# Fitting a minibinder to a Ferruginibacter DUF4412 protein

The target is a DUF4412 domain-containing protein from Ferruginibacter: MKKIIVVFLSVISFSSFSQTPGGKIVVKKGQHFVVESSTDGTVKQEMMGQSMEMKISSATKLSAEIKDSKDNKYTITQMVTAMKSSFSGMGQEKTFDSDKKEDMDGEAGAVYKDKFNVPKDVIITNEGKSIAGADTTKKNSKPDDNPMAAIMDLMGGGQDNVTTVLFLVIPGGKKAGDTWQDSSVNEGVKMKRTYTLNAIANKEAAVSINAVVDINKTMQVQGMDMNAVMTSKIISTVLVDVLSNIQKENKSTMEIIGTIDVMGQSVPITAKGSSLTSVKAM

The starting design is a minibinder of 93 residues: SKTEKKIRVLTFVFVFLPFYFKNMGPDDDSEDELDRILRIAVELVMFFVDNDDPEEQEEFLDELLERNKGNPRMVSLIKKVYSFLKFLLKLLK

The predicted pose of the binder on its target:
Amino acid sequence: MKKIIVVFLSVISFSSFSQTPGGKIVVKKGQHFVVESSTDGTVKQEMMGQSMEMKISSATKLSAEIKDSKDNKYTITQMVTAMKSSFSGMGQEKTFDSDKKEDMDGEAGAVYKDKFNVPKDVIITNEGKSIAGADTTKKNSKPDDNPMAAIMDLMGGGQDNVTTVLFLVIPGGKKAGDTWQDSSVNEGVKMKRTYTLNAIANKEAAVSINAVVDINKTMQVQGMDMNAVMTSKIISTVLVDVLSNIQKENKSTMEIIGTIDVMGQSVPITAKGSSLTSVKAM
Amino acid sequence: SKTEKKIRVLTFVFVFLPFYFKNMGPDDDSEDELDRILRIAVELVMFFVDNDDPEEQEEFLDELLERNKGNPRMVSLIKKVYSFLKFLLKLLK
Repeated sequence: MKKIIVVFLSVISFSSFSQTPGGKIVVKKGQHFVVESSTDGTVKQEMMGQSMEMKISSATKLSAEIKDSKDNKYTITQMVTAMKSSFSGMGQEKTFDSDKKEDMDGEAGAVYKDKFNVPKDVIITNEGKSIAGADTTKKNSKPDDNPMAAIMDLMGGGQDNVTTVLFLVIPGGKKAGDTWQDSSVNEGVKMKRTYTLNAIANKEAAVSINAVVDINKTMQVQGMDMNAVMTSKIISTVLVDVLSNIQKENKSTMEIIGTIDVMGQSVPITAKGSSLTSVKAM
Repeated sequence: SKTEKKIRVLTFVFVFLPFYFKNMGPDDDSEDELDRILRIAVELVMFFVDNDDPEEQEEFLDELLERNKGNPRMVSLIKKVYSFLKFLLKLLK
């Protein structure tokens, strides 16, 4: 069965030869996309015989329009059109849903009202590199202590930024079965991603990403010593439009296991998470 | 105790930072930014747990933000860590 599937996919690849990845983003001025992203996570720590657990979720809906294509760059106007978040832990449960008028009229909604449907321009190269652009959102220059805002921002991992969620650029010339890697090492932090192009069929590329981030960091801050040892494993499956390099769907799971030694305590921590991003052309 | 509170808040902040960086790129300064924000998180937790004066807390935060004003991503991240820290401190009263 798997051999038959491999032969079928190979034949489709040859029959659709012009469908090999070109290594760059290809979109046109006036194209419009809706991006829906969600992340769910559970975090646990144990200290002095007490286990503490938090469950957190975040969801964001973006609209994105290609406003300009110039000098191998795209200007994209994005707007956040919906937000949801929830928190459960330490005897507290909090939710926010921007589609509920009572939530928008409450304290959490007051924080978010100026963020909804506010255009923000971002710039990305056709190779997928985000360019630091002017920040057009000046209304929230000071932080606030609303927990739903913090949860939305931290759990989102950039899901409110179209340059993070709209594209996955496959290097040019890759074929089904090919792998590639990127990695970095920076004093106590090691990261490695392994990409596999599993299949190309019907102008879609199926890509698997296996990422590991190892942290082994000793810090001295204001006379305090601490050590953090953590391993994060992230497994993603992505469907990429071969011609445009738009990631049509990204499903990810994350697992974090670690120990933090601080102030004479050794605190085991664990976290698990899952994410889903989907992109729809309008 | 203040010591126990510091430990709990630090450990929660530290485990949440990998969620934020789940889409790290190897060619970016993401690893350096992770190291910097971990150090800044320790500074924030130590100062805010020991100092309840809102005016002094705001001055401390403003100084951190000013120190990093040339990096808008770091400024945004410091604000997020601050917001999460304040939330955790309310929960652990």

The site combines a largely nonpolar face of target strands with neighboring helices and loops. Binder helix 1 lies across the target's V43, M254, I256 and I260. A loop leads into helix 2, which meets the target's S184, V189 and K217, while helix 4 rests against its P143, A150 and L154.

All structures and binding changes here come from computation, and none has been measured.

## Helix 1 and the following loop

Binder V15 sits in helix 1 against the target's V43, I256 and I269. What happens if it grows, as in V15W?

The variant is expected to be a weaker binder, so the starting design remains the parent sequence. Tryptophan keeps target V43 and reaches I56 but leaves I256 and I269, and the neighboring binder F16 loses packing. The ring probably crowds a space that valine already fits.

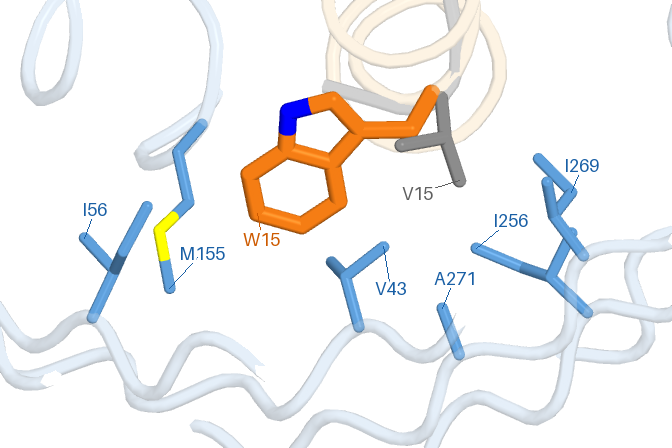
V15W, with the old side chain gray, the new one orange, and target residues including V43, I56 and I256 blue. The close-ups each come from a single predicted structure, whose polar contacts are dashed; the discussion ignores those that don't recur across predictions.

At the end of helix 1, binder K22 touches the target's M254 and hydrogen bonds to the backbone of its M155 and G156. Does K22R matter when the charge stays the same?

It is predicted to be beneficial and enters the parent sequence. Arginine retains those contacts and adds hydrogen bonds to target T39 and S275. Its broad guanidinium group can serve several acceptors at once, which likely explains the gain.

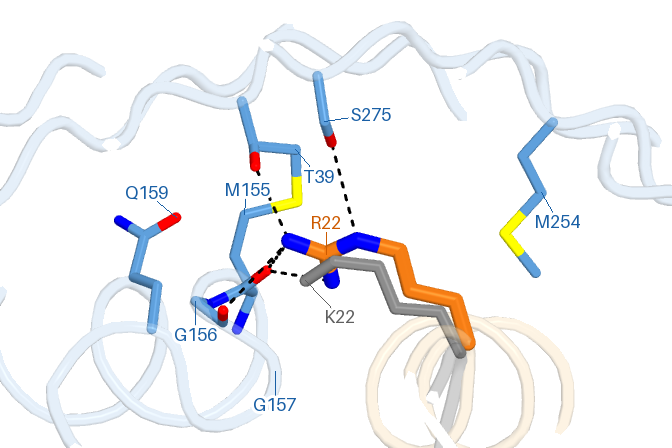
K22R with target T39, M155, G156, M254 and S275.

Next door in the loop, binder N23 touches target T164 and hydrogen bonds to the backbone of target G157. What does another arginine, N23R, do?

This replacement is predicted to be neutral and is not kept. Arginine bonds to the target's T39, Q159 and G156 backbone instead. The cost of ordering and desolvating a long side chain may offset these new bonds.

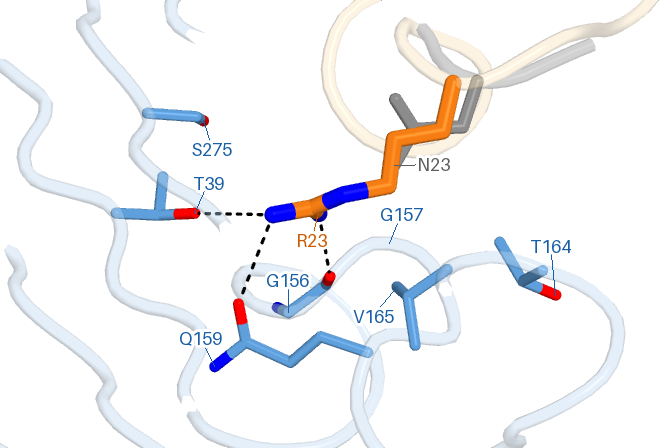
N23R with target T39, G156, G157, Q159 and T164.

## Helices 2 and 4

Binder R39 in helix 2 touches the target's M219 and its similarly charged K217. In helix 4, binder S83 touches target A150 and bonds to the D144 backbone, while binder F84 meets target L154. How do R39L, S83K and F84M fare together?

They score far below the parent sequence and are dropped. The binder adopts a different pose, with L39 against target V221 and Q222, M84 against target Q92, and K83 just grazing that glutamine. Disrupting helix 4's seat may outweigh any relief of charge repulsion, but the trial cannot single out one replacement.

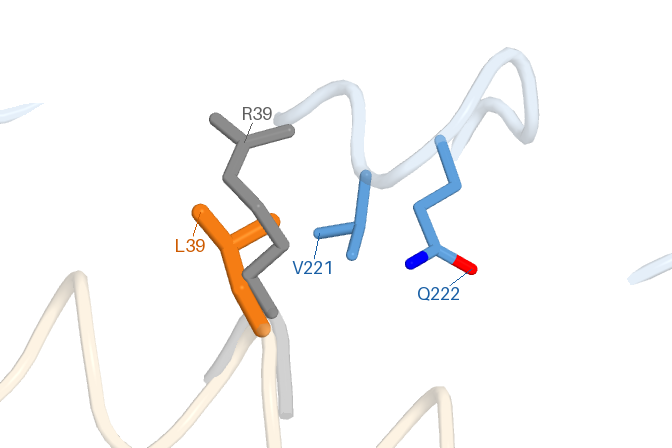
R39L near target V221 and Q222, with the old binder overlaid on the new pose.

Binder E43 in helix 2 has no lasting contact with the target. What follows from reversing its charge with E43K?

The reversal is predicted to be harmless but brings no gain, and the parent sequence stands. Lysine finds no consistent partner either, which probably explains the indifference.

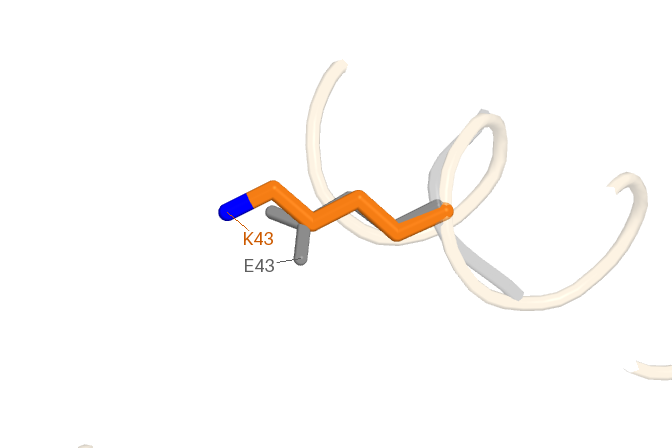
E43K, with no target residue near enough to draw.

Earlier in helix 2, binder E31 hydrogen bonds to target S184 and lies against target V189 and M191. What comes of removing its charge with E31M?

The design is expected to be a stronger binder, and E31M is carried forward. Methionine keeps those neighbors, reaches target V213, and bonds through its backbone to target N186. A flexible nonpolar chain probably suits this greasy patch better than a carboxylate does.

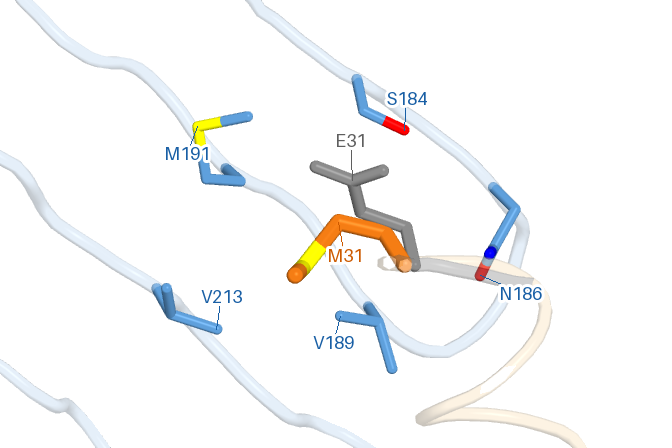
E31M with target S184, N186, V189, M191 and V213.

Binder D35 in helix 2 forms a salt bridge with the target's K217 and touches its N186 and V189. In helix 4, binder V75 has no regular target partner, while L91 nestles against target F87, M90 and Q92. What if all three shrink, through D35A, V75A and L91G?

The combination is predicted to be strongly deleterious and is discarded. The salt bridge disappears, A35 and G91 of the binder only brush the target, and A75 stays out of contact. Lost charge pairing, lost packing and glycine's tendency to loosen helices could all contribute.

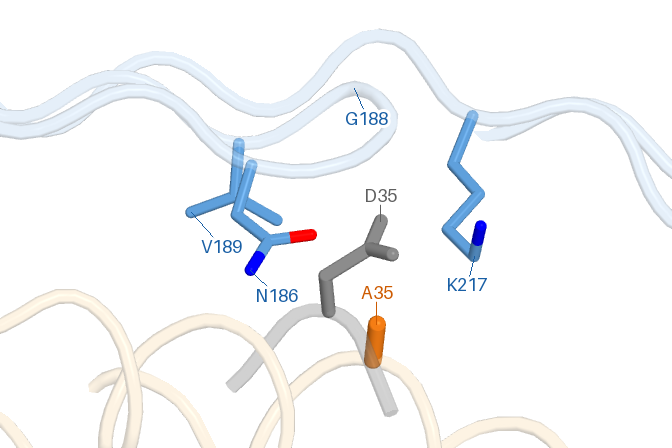
D35A with target N186, G188, V189 and K217.

## The central face and its edges

In helix 1, binder P18 touches target I215 and I256, and binder R22 bonds to the target's T39, S275 and M155 backbone. Binder L92 in helix 4 meets target M52 and M90. Where do P18T, R22N and L92A leave the design?

It scores below the parent sequence, which stays in place. Threonine keeps only target I215, and alanine scarcely reaches target M90. Asparagine trades arginine's hydrogen bonds for others with target S232 and R193. Its shorter reach is a plausible cause, though inseparable here from the lost packing.

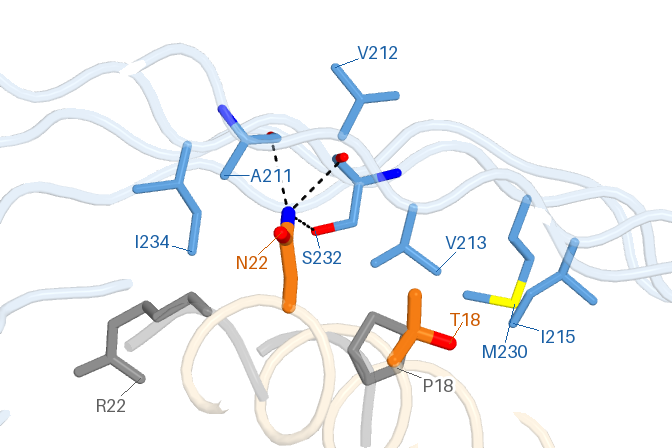
R22N and P18T with target V213, I215, S232 and I234.

Binder F84 in helix 4 now rests on target I151 and L154. How does the site respond to F84L?

The replacement is predicted to be neutral, and phenylalanine stays. Leucine touches the same residues, suggesting that this patch accepts a nonpolar side chain without requiring an aromatic ring.

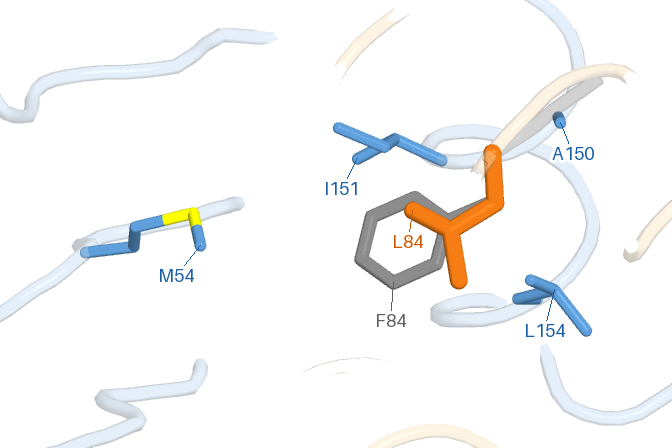
F84L with target M54, A150, I151 and L154.

Binder F12 in helix 1 covers the target's V43, Q45, M52, M54 and M90. Binder D27 in the loop has no stable partner, and D28, opening helix 2, grazes target S184. What should we expect from F12M, D27T and D28E?

Together they are predicted to be helpful, and all join the parent sequence. Methionine keeps the ring's partners except M90. Binder T27 and E28 both make backbone hydrogen bonds to target S184, and binder P26 settles against target D182, S183 and M191, although binder M24 and M31 give up some contacts. A better-seated loop may be the reason, but no replacement is tested alone.

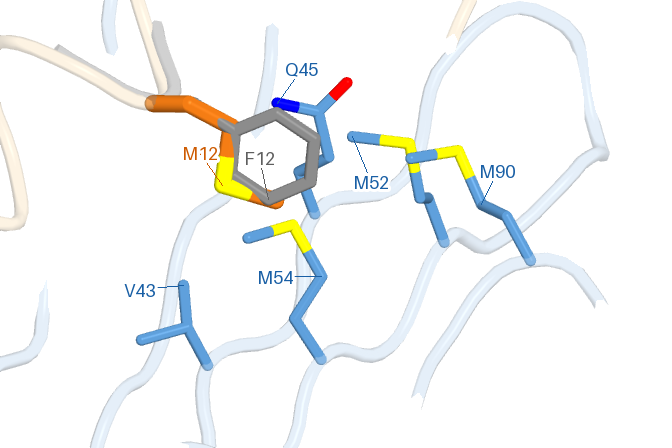
F12M with target V43, Q45, M52, M54 and M90.

Binder F19 in helix 1 lies among the target's M155, M254, I256, A271 and G273. What is the effect of F19E?

The result is expected to be a much weaker binder and is set aside. Glutamate retains only target M254, and binder R8, farther along the helix, loses its bonds to target Q45. The likely penalty comes from emptying a nonpolar pocket and putting an unpaired charge there.

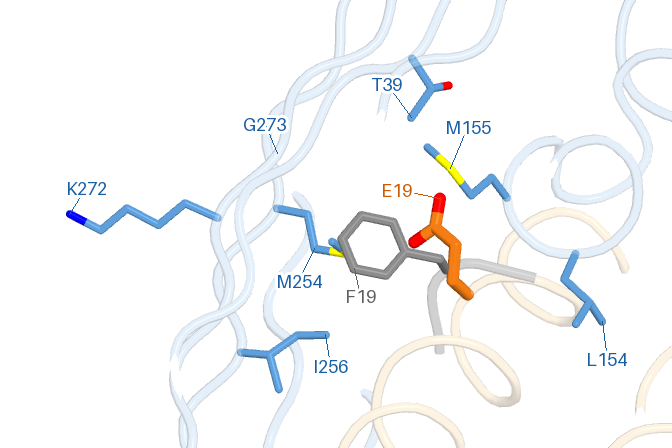
F19E with target M155, M254, I256 and G273.

In helix 1, binder K6 touches target M263, and binder F16 touches target V43, I56 and M155. In helix 2, binder M31 lies against target S184, V189, K190 and M191. How are K6R, F16R and M31K received?

They are predicted to be very harmful, and none is kept. Binder R6 still touches target M263, but R16 turns toward target D153 and L154, and K31 merely skims target N186. Charges at positions 16 and 31 probably fit poorly on these nonpolar patches, though their separate costs are unknown.

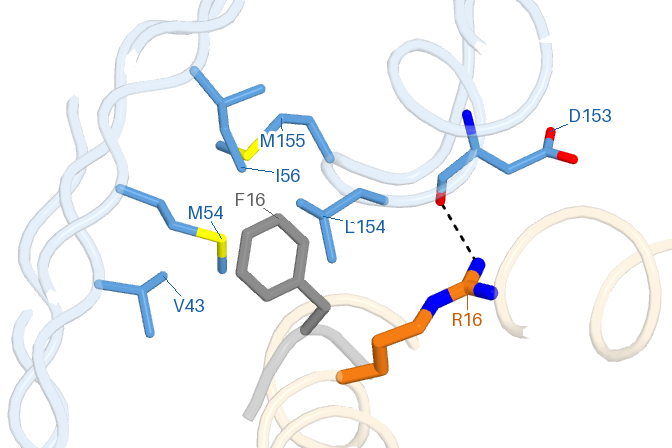
F16R with target V43, I56, D153, L154 and M155.

## Around the rim

Near the start of helix 1, binder E4 leans on target M47. Does a ring, through E4F, change the picture?

The variant scores about level with the parent sequence and is not adopted. Phenylalanine touches target M47 and M48, while binder R8 loses a backbone bond to target Q45. Perhaps this peripheral packing buries too little surface to yield a net gain.

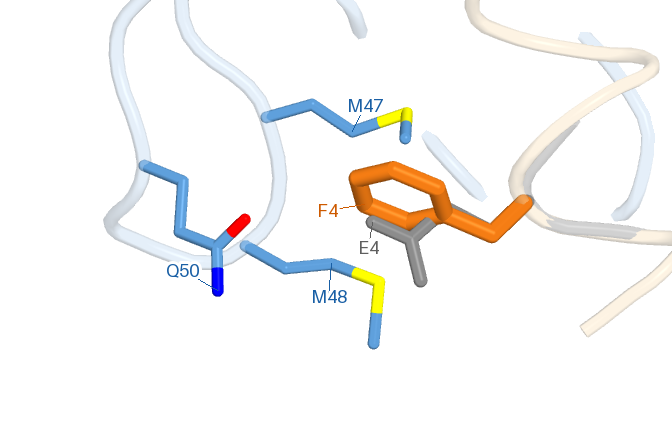
E4F with target M47, M48 and Q50.

Back in helix 4, binder F84 currently touches target A150 and L154. What about a larger ring, F84W?

It is expected to hurt, so phenylalanine remains. Tryptophan adds target D153, but binder M12, F14 and V15 lose packing in helix 1. Since leucine is tolerated here, excess bulk that shifts the binder is a reasonable explanation.

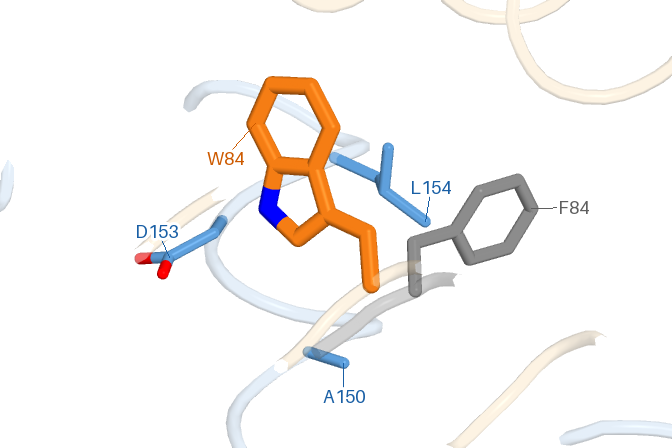
F84W with target A150, D153 and L154.

At opposite ends of helix 1, binder T3 touches target M263, and binder R22 bonds to target T39, S275, M155 and G156. Binder P26 in the loop rests on target D182, S183, M191 and R193. What do T3K, R22N and P26M do together?

The set is predicted to be deleterious and is left behind. Lysine adds a bond to the target's M263 backbone, asparagine switches its bonding to target S232, and methionine meets target R193, A211 and I234. Both trials containing R22N lose ground, which hints that arginine's network matters, although neither isolates it.

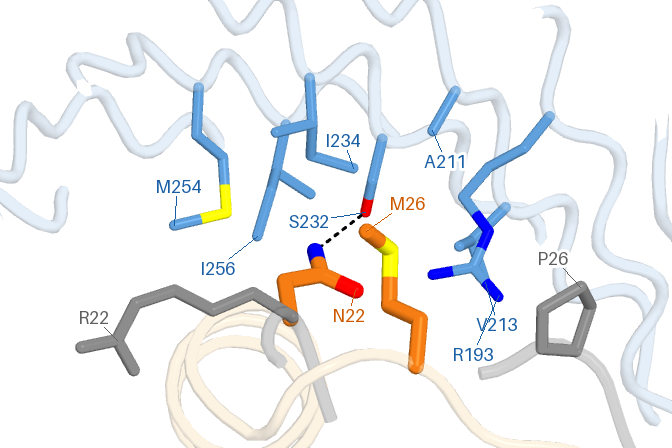
R22N and P26M with target R193, A211, S232, I234 and M254.

Binder L10 in helix 1 touches target M226. What happens when L10I moves the side chain's branch point?

The change is predicted to be neutral, and leucine stays. Isoleucine also touches target M226, so this contact appears to accept either shape.

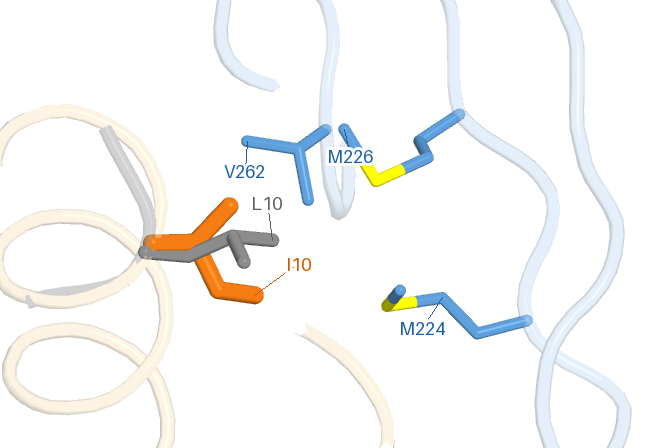
L10I with target M224, M226 and V262.

## The whole interface

The best design carries F12M, K22R, D27T, D28E and E31M, and is expected to be a much stronger binder than the start.

Its sequence is: SKTEKKIRVLTMVFVFLPFYFRNMGPTEDSMDELDRILRIAVELVMFFVDNDDPEEQEEFLDELLERNKGNPRMVSLIKKVYSFLKFLLKLLK

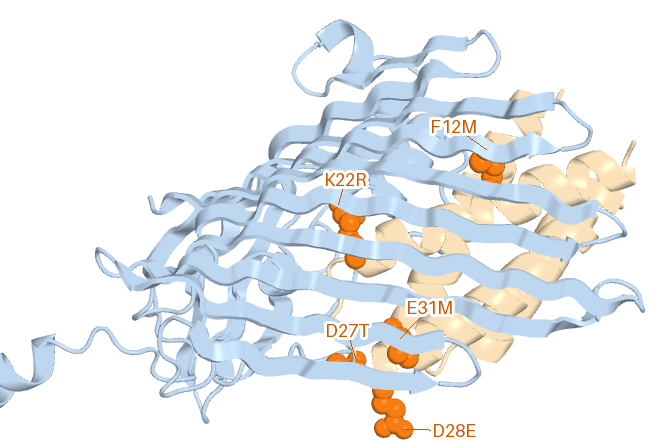
The final complex, with the target pale blue, the binder pale orange, and side chains that differ from the start as orange spheres.

What does this target want? The predictions favor a closely fitted nonpolar face on binder helix 1, with compact valine at 15, phenylalanine at 16 and 19, and room for methionine at 12. At binder position 22 they favor arginine, which reaches target T39 and S275, and at 31 they favor methionine against target V189 and M191.

Combined replacements give less direct support for a binder loop whose backbone meets target S184, an acid at 35 facing target K217, a small residue at 83, and leucines at 91 and 92. Binder position 84 accepts phenylalanine or leucine, while the replacements tried at 4, 10, 23 and 43 change little. The predictions disfavor tryptophan at 15 or 84, an acid at 19 and, less certainly, positive charge at 16 or 31. They favor filling the nonpolar patches without crowding them and placing charges where the target offers polar partners.